The target was a Uma2 family endonuclease from Bacteroidota: MIDNTVYLQITAPKPHQRIIGKLMMRLGILYYDENKIPFEPFPETMIDENQTSPTPDILLYDNETKTNQIIIEVTGNTGLRKDIEKVKQLVEDYGVPEGFVYNYNTGKWYKYQLGKGEDIDTPSFSHLLHFDLDKLLDR

The starting design was an 83-residue minibinder: SLEEKFKEKFPDEYELIGKENIEKAEKEVRKYIDAGEELTFKNFNKALRKVGFEDLLGKKLGISIVTVQKIRTFLFEYFKKLQ

Structure prediction before any mutation:
């Protein structure tokens, strides 16, 4: 019989948390310290705080327009299909311009854009940030 | 008017999108306002999706995602001010 302690360990493994930590630290430096990106990174924040709503792993928020601009999901091989569908749904339902999924088992990215769909050619590059998110994971 | 302000702010995109498509999007968004509902980004986005506005701009007309988002932000702010 699996209890809640086992489920918590399964749903938040160190490889997942390592990627979240790197992205949050490095996006935070870019936003808070260097003023090089225009959106504030938030971890595990509801996409619509006025009601119960999905919680992406990372959400990049434009404080000037009060809109969510980018979402990033981090997963492994077993969660990949589910997270790709989640990102598509959030982009469509909440009007998020760019959605990303990073697979920590393969190092591959998936990108879905509102109004354009999947971007196979540049799956880690954010046009809104004008840089490649994969660079934040080089080390 | 929306058309006039749109043309002033996005003159090149106005020529690509056209008056009729802007009016179609406006008509759909105004359904929420005319019904007395507070316009939120969620129901605004639903209105634009219903008329395929982002697909028109992005896929059909090839307008960059950056510019599409600027246009969406402009439209949302325009309609919020009507309330």

The site took in the target's Thr65 to Gln69, a helix end and loop from Glu92 to Pro97, Gln113 to Lys116, and His127 and Leu128. None of these binders was made or assayed; all structures and binding effects were predictions.

## Candidate 1

Mutating binder phenylalanine 41 to glutamine and glutamate 77 to glutamine made binding far more likely, by the model. In helix 4, Phe41 had rested against target Thr67 and Gly95; the smaller, polar Gln41 kept only Thr67. In helix 6, position 77 lost its charge and a faint contact with target Thr65. These contacts did not explain the gain. The candidate became the parent sequence.

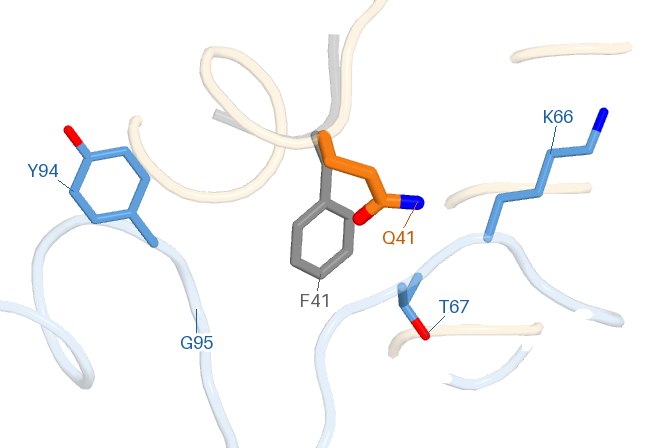
Phenylalanine 41 (gray) to glutamine (orange), with target Thr67, Tyr94 and Gly95 in blue. In every panel, a dashed line is a polar contact in that particular model; some don't hold up in repeat predictions, and the text doesn't count them.

## Candidate 2

With glutamate 54 to valine and glutamine 69 to alanine, the model judged the binder more likely to bind. Val54 still met target Leu114, and Ala69 still met target Pro97. Small nonpolar side chains may have suited those hydrophobic partners better, though neither mutation was tried alone. Binder Ile65 also gained target Gln113 and Lys116. Both mutations entered the parent sequence.

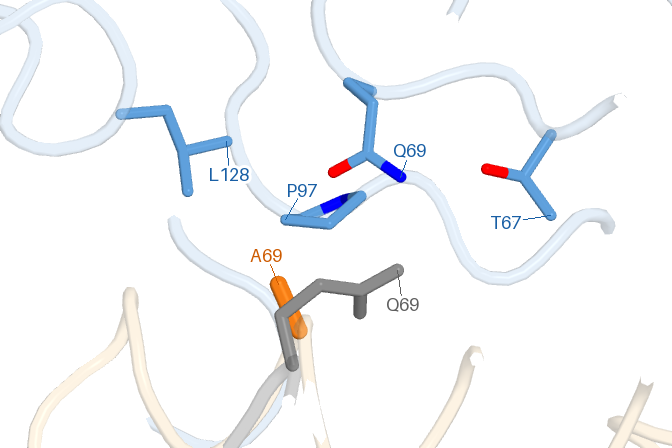
Binder glutamine 69 to alanine, with target Gln69, Pro97 and Leu128.

## Candidate 3

Lysine 42 to arginine and glutamine 77 to methionine left predicted binding about the same. Old and new residues alike lay against target Tyr94 from position 42 and target Thr65 from position 77. Neither mutation altered charge, perhaps explaining the tolerance, and neither was kept.

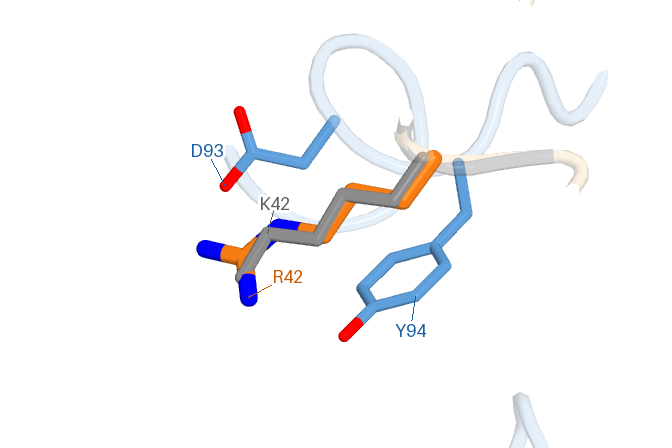
Lysine 42 to arginine, with target Asp93 and Tyr94.

## Candidate 4

Serine 64 to aspartate made little difference to the modelled likelihood of binding. This loop position only grazed target Lys116 before and after, so the added negative charge gained no salt bridge. The parent sequence stood.

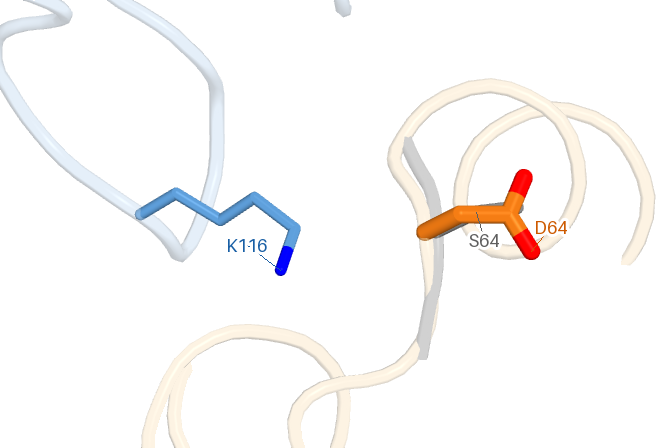
Serine 64 to aspartate, with target Lys116.

## Candidate 5

After lysine 59 to glutamate, the binder was about as likely to bind, by the model. Glu59 gave up packing against target Gly115 and Lys116 but retained the hydrogen bond to Gly115. That bond joined two backbones, which may be why it survived a charge reversal. The mutation was not kept.

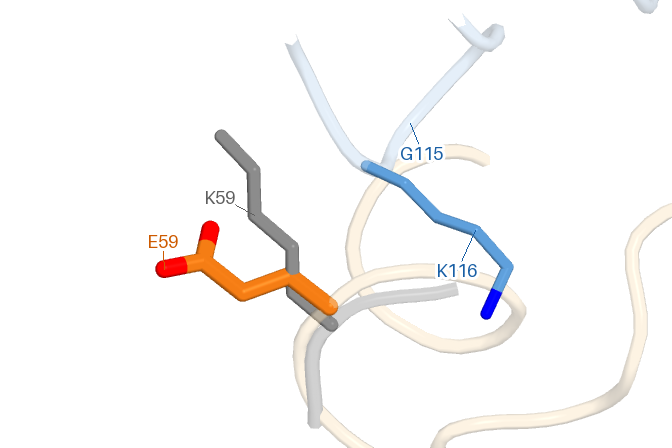
Lysine 59 to glutamate, with target Gly115 and Lys116.

## Candidate 6

Glutamine 41 to glutamate with glycine 58 to glutamine was predicted to make binding far less likely, and the pair was dropped. Gln41 had touched target Tyr94, while the Gly58 backbone had hydrogen-bonded to target Lys116. The candidate could not be placed reliably, so its contacts were unknown. A new charge at 41 or crowding at 58 could have been responsible.

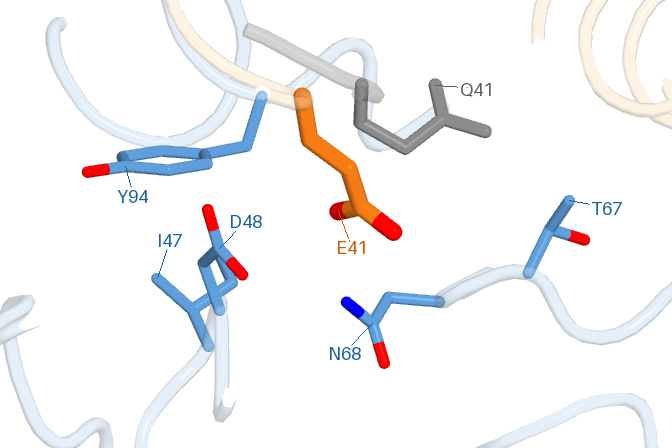
Glutamine 41 to glutamate, with target Asp48, Thr67, Asn68 and Tyr94.

## Candidate 7

Lysine 59 to threonine and threonine 73 to glutamine lowered the predicted likelihood of binding. The longer Gln73 stayed against target Thr65 and added hydrogen bonds to target Asp62, Thr65 and Thr67. However, Thr59 lost the backbone bond to target Gly115, and binder Arg72 lost its bond to target Gly95. Threonine, branched near the backbone, may have fitted helix 5 poorly. Neither mutation advanced.

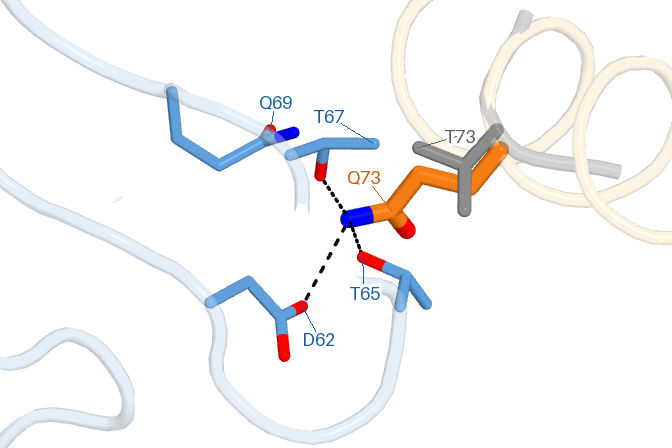
Threonine 73 to glutamine, with target Asp62, Thr65 and Thr67.

## Candidate 8

Changing glutamate 38 to tryptophan left binding about equally likely in the model. Neither residue made a lasting target contact from this binder loop, so the large ring apparently had nothing to cover. The parent sequence was retained.

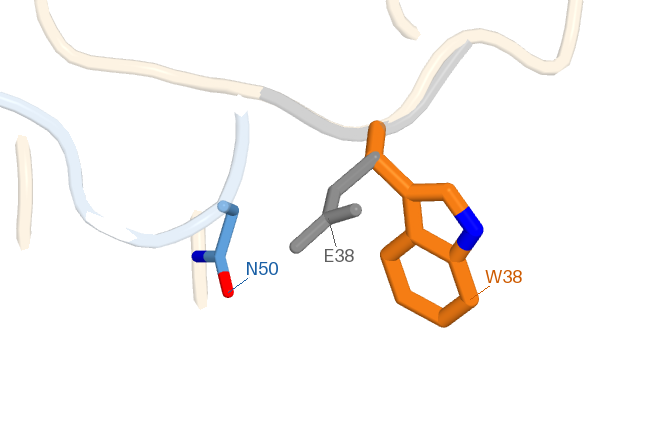
Glutamate 38 to tryptophan, with target Asn50.

## Candidate 9

The candidate carrying lysine 59 to aspartate and isoleucine 65 to valine was far less likely to bind, by the model. Asp59 lost the backbone bond to target Gly115. The shorter Val65 kept target Lys116 and His127 but exchanged Pro97 and Gln113 for Glu98. Aspartate's poor fit in helices, reduced hydrophobic packing, or both may have mattered. The pair was discarded.

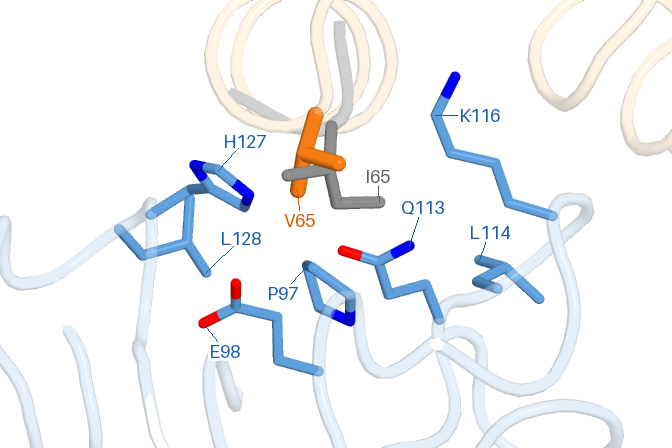
Isoleucine 65 to valine, with target Pro97, Glu98, Gln113, Lys116 and His127.

## Candidate 10

Arginine 72 to isoleucine scarcely moved the binding prediction. Arg72 had hydrogen-bonded to the backbone of target Gly95 and leaned on Leu114; Ile72 merely brushed that leucine. New hydrogen bonds, from binder Gln41 to target Asn68 and binder Thr73 to target Gln69, may have compensated. Arginine stayed.

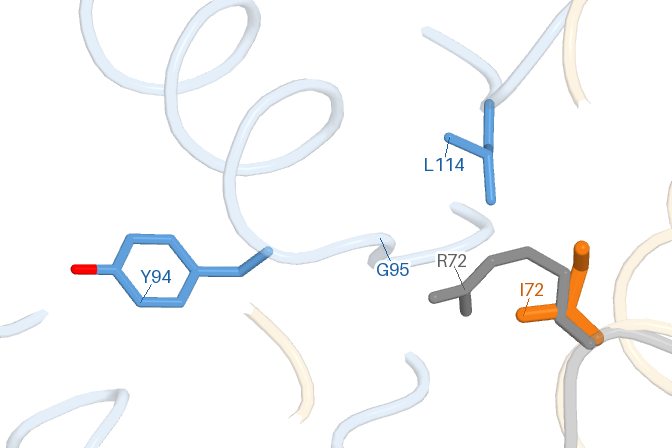
Arginine 72 to isoleucine, with target Gly95 and Leu114.

## Candidate 11

With arginine 49 to asparagine and isoleucine 65 to glutamate, modelled binding became far less likely, and no dependable complex emerged. Arg49 had formed a salt bridge with target Asp93, and Ile65 had nestled among target Pro97, Gln113, Lys116 and His127. Burying a charge there was plausibly costly, but could not be separated from losing the arginine. Neither mutation was kept.

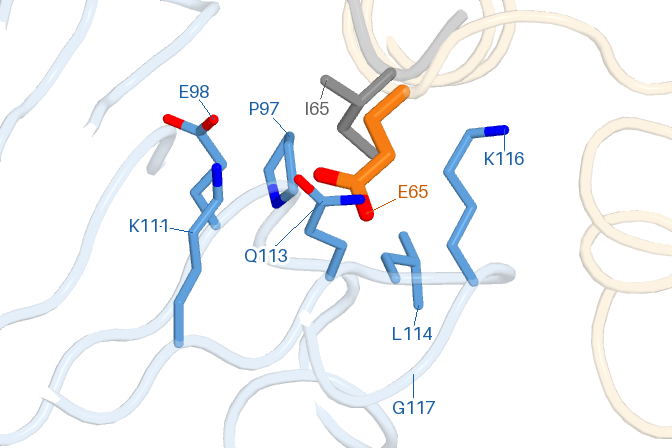
Isoleucine 65 to glutamate, overlaid on the parent's pose, with target Pro97, Glu98, Gln113 and Lys116.

## Candidate 12

Glycine 58 to tyrosine and threonine 73 to tyrosine gave a candidate far less likely to bind, according to the model. Gly58 had bonded to target Lys116 through its backbone, and Thr73 had touched target Thr65. Either bulky ring might have obstructed close approach, though no trustworthy pose was available to confirm this. Both were dropped.

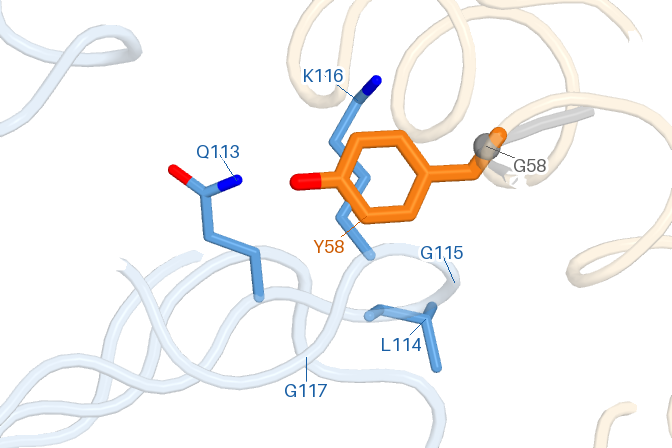
Glycine 58 to tyrosine, overlaid on the parent's pose, with target Leu114, Gly115 and Lys116.

## Candidate 13

Valine 66 to threonine plus arginine 72 to leucine was roughly neutral for predicted binding. The more polar Thr66 loosened contact with target His127 and Leu128. Leu72 stayed against target Leu114 but could not hydrogen-bond to Gly95. Those weakened contacts seemed dispensable, and the parent sequence remained.

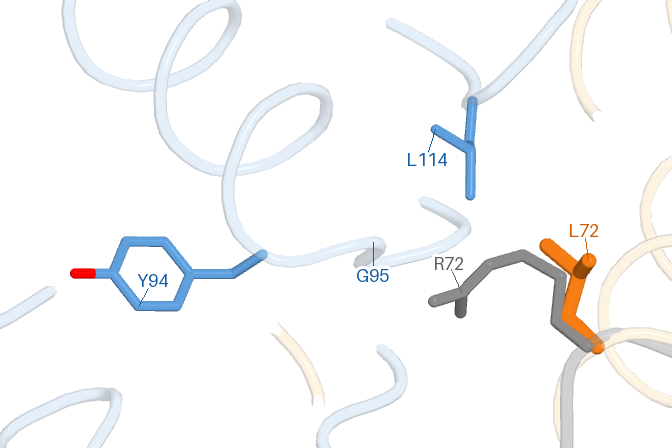
Arginine 72 to leucine, with target Gly95 and Leu114.

## Candidate 14

Mutating isoleucine 63 to aspartate and phenylalanine 76 to tyrosine sharply reduced the computed likelihood of binding. Asp63 replaced a backbone hydrogen bond to target Lys116 with a salt bridge, and Tyr76 reached target Thr67, where Phe76 had lacked a steady partner. Meanwhile, binder Gly58 and Lys59 lost their backbone bonds to target Lys116 and Gly115. Losing that network probably outweighed the new contacts. The pair was set aside.

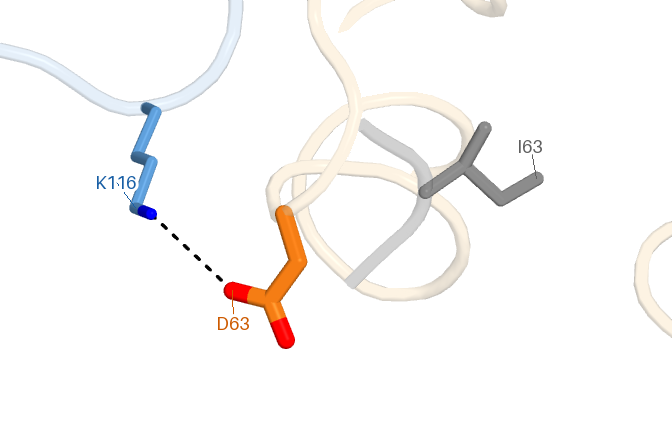
Isoleucine 63 to aspartate, with target Lys116 and the parent overlaid on the new pose.

## Candidate 15

Arginine 49 to tyrosine left the binder about as likely to bind, by the model. The salt bridge to target Asp93 gave way to packing against target Glu92 and Leu114, apparently an even trade. Tyrosine was not adopted.

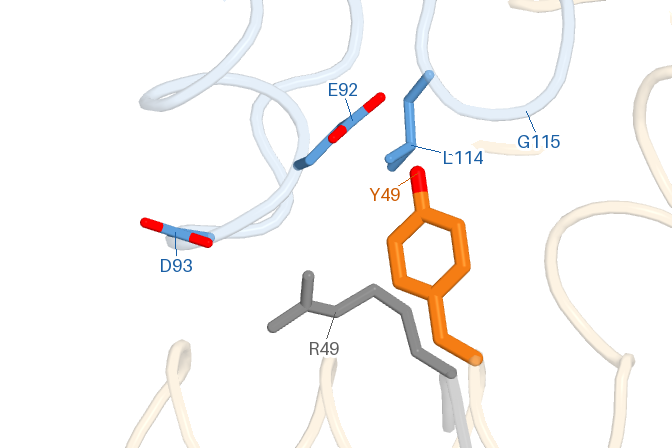
Arginine 49 to tyrosine, with target Glu92, Asp93 and Leu114.

## Candidate 16

Asparagine 45 to aspartate and aspartate 55 to leucine made binding less likely in the model. Position 45 moved its hydrogen bond from the backbone of target Tyr94 to that of Gly95, while Leu55 settled against target Gly115, which Asp55 had only skimmed. A negative charge near target Glu92 and Asp93 may have been unfavorable, although its effect was not isolated. Neither mutation advanced.

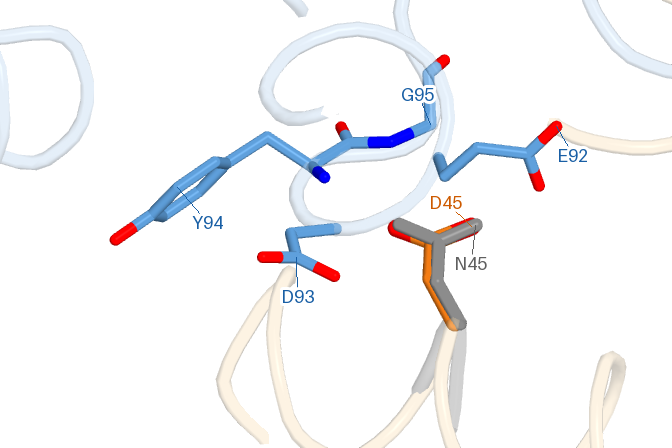
Asparagine 45 to aspartate, with target Glu92, Asp93, Tyr94 and Gly95.

## Candidate 17

Reverting glutamine 77 to glutamate left the binder less likely to bind, by the model. Both residues touched target Thr65 and were similar in shape, suggesting a charge effect, perhaps repulsion from target Glu64. That also fitted the tolerance of uncharged methionine, and implied that Gln77 had contributed to the first candidate's gain. Glutamine stayed.

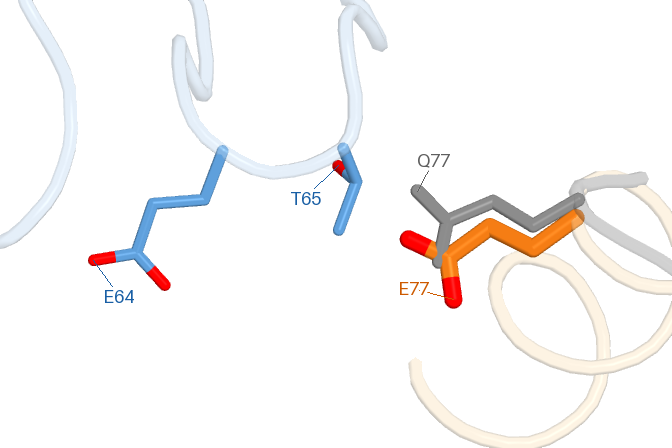
Glutamine 77 to glutamate, with target Glu64 and Thr65.

## Candidate 18

Arginine 72 to methionine raised the predicted likelihood of binding. Met72 kept target Leu114 and gave up Gly95, while binder Gln41 gained packing against target Thr67 and Asn68 and a hydrogen bond to the latter's backbone. Since isoleucine and leucine had brought no gain, methionine's flexible, unbranched shape may have mattered more than hydrophobicity alone. The mutation was kept.

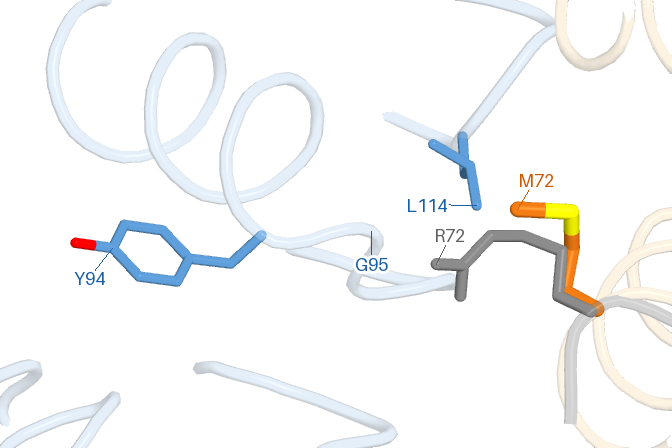
Arginine 72 to methionine, with target Tyr94, Gly95 and Leu114.

## What the predictions favored

The best design overall was candidate 18: SLEEKFKEKFPDEYELIGKENIEKAEKEVRKYIDAGEELTQKNFNKALRKVGFVDLLGKKLGISIVTVAKIMTFLFQYFKKLQ

Carrying Gln41, Val54, Ala69, Met72 and Gln77, it was far more likely to bind than the starting design, by the model, and its interface was predicted with confidence.

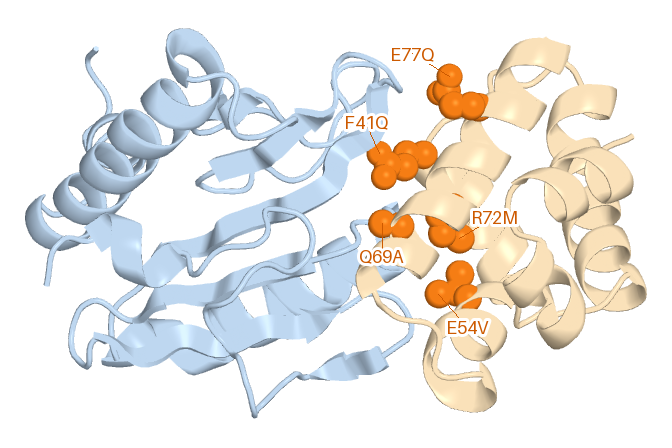
The final complex, with the target pale blue, the binder pale orange and the mutated side chains as orange spheres.

The predictions favored backbone hydrogen bonds from binder Gly58, Lys59 and Ile63 to target Gly115 and Lys116. Beside these, nonpolar Val54, Ile65, Ala69 and Met72 covered the target patch of Pro97, Leu114, His127 and Leu128. Neutral amides at binder positions 41 and 45 bonded to the target backbone, position 49 accepted arginine or tyrosine, and position 77 fared best uncharged.

The clearest thing to avoid was glutamate at binder position 77. With less certainty, because the mutations came in pairs, the predictions also disfavored acidic residues at 41, 45, 63 and 65, larger side chains at 58 and 73, a shorter one at 65, and threonine or aspartate at 59.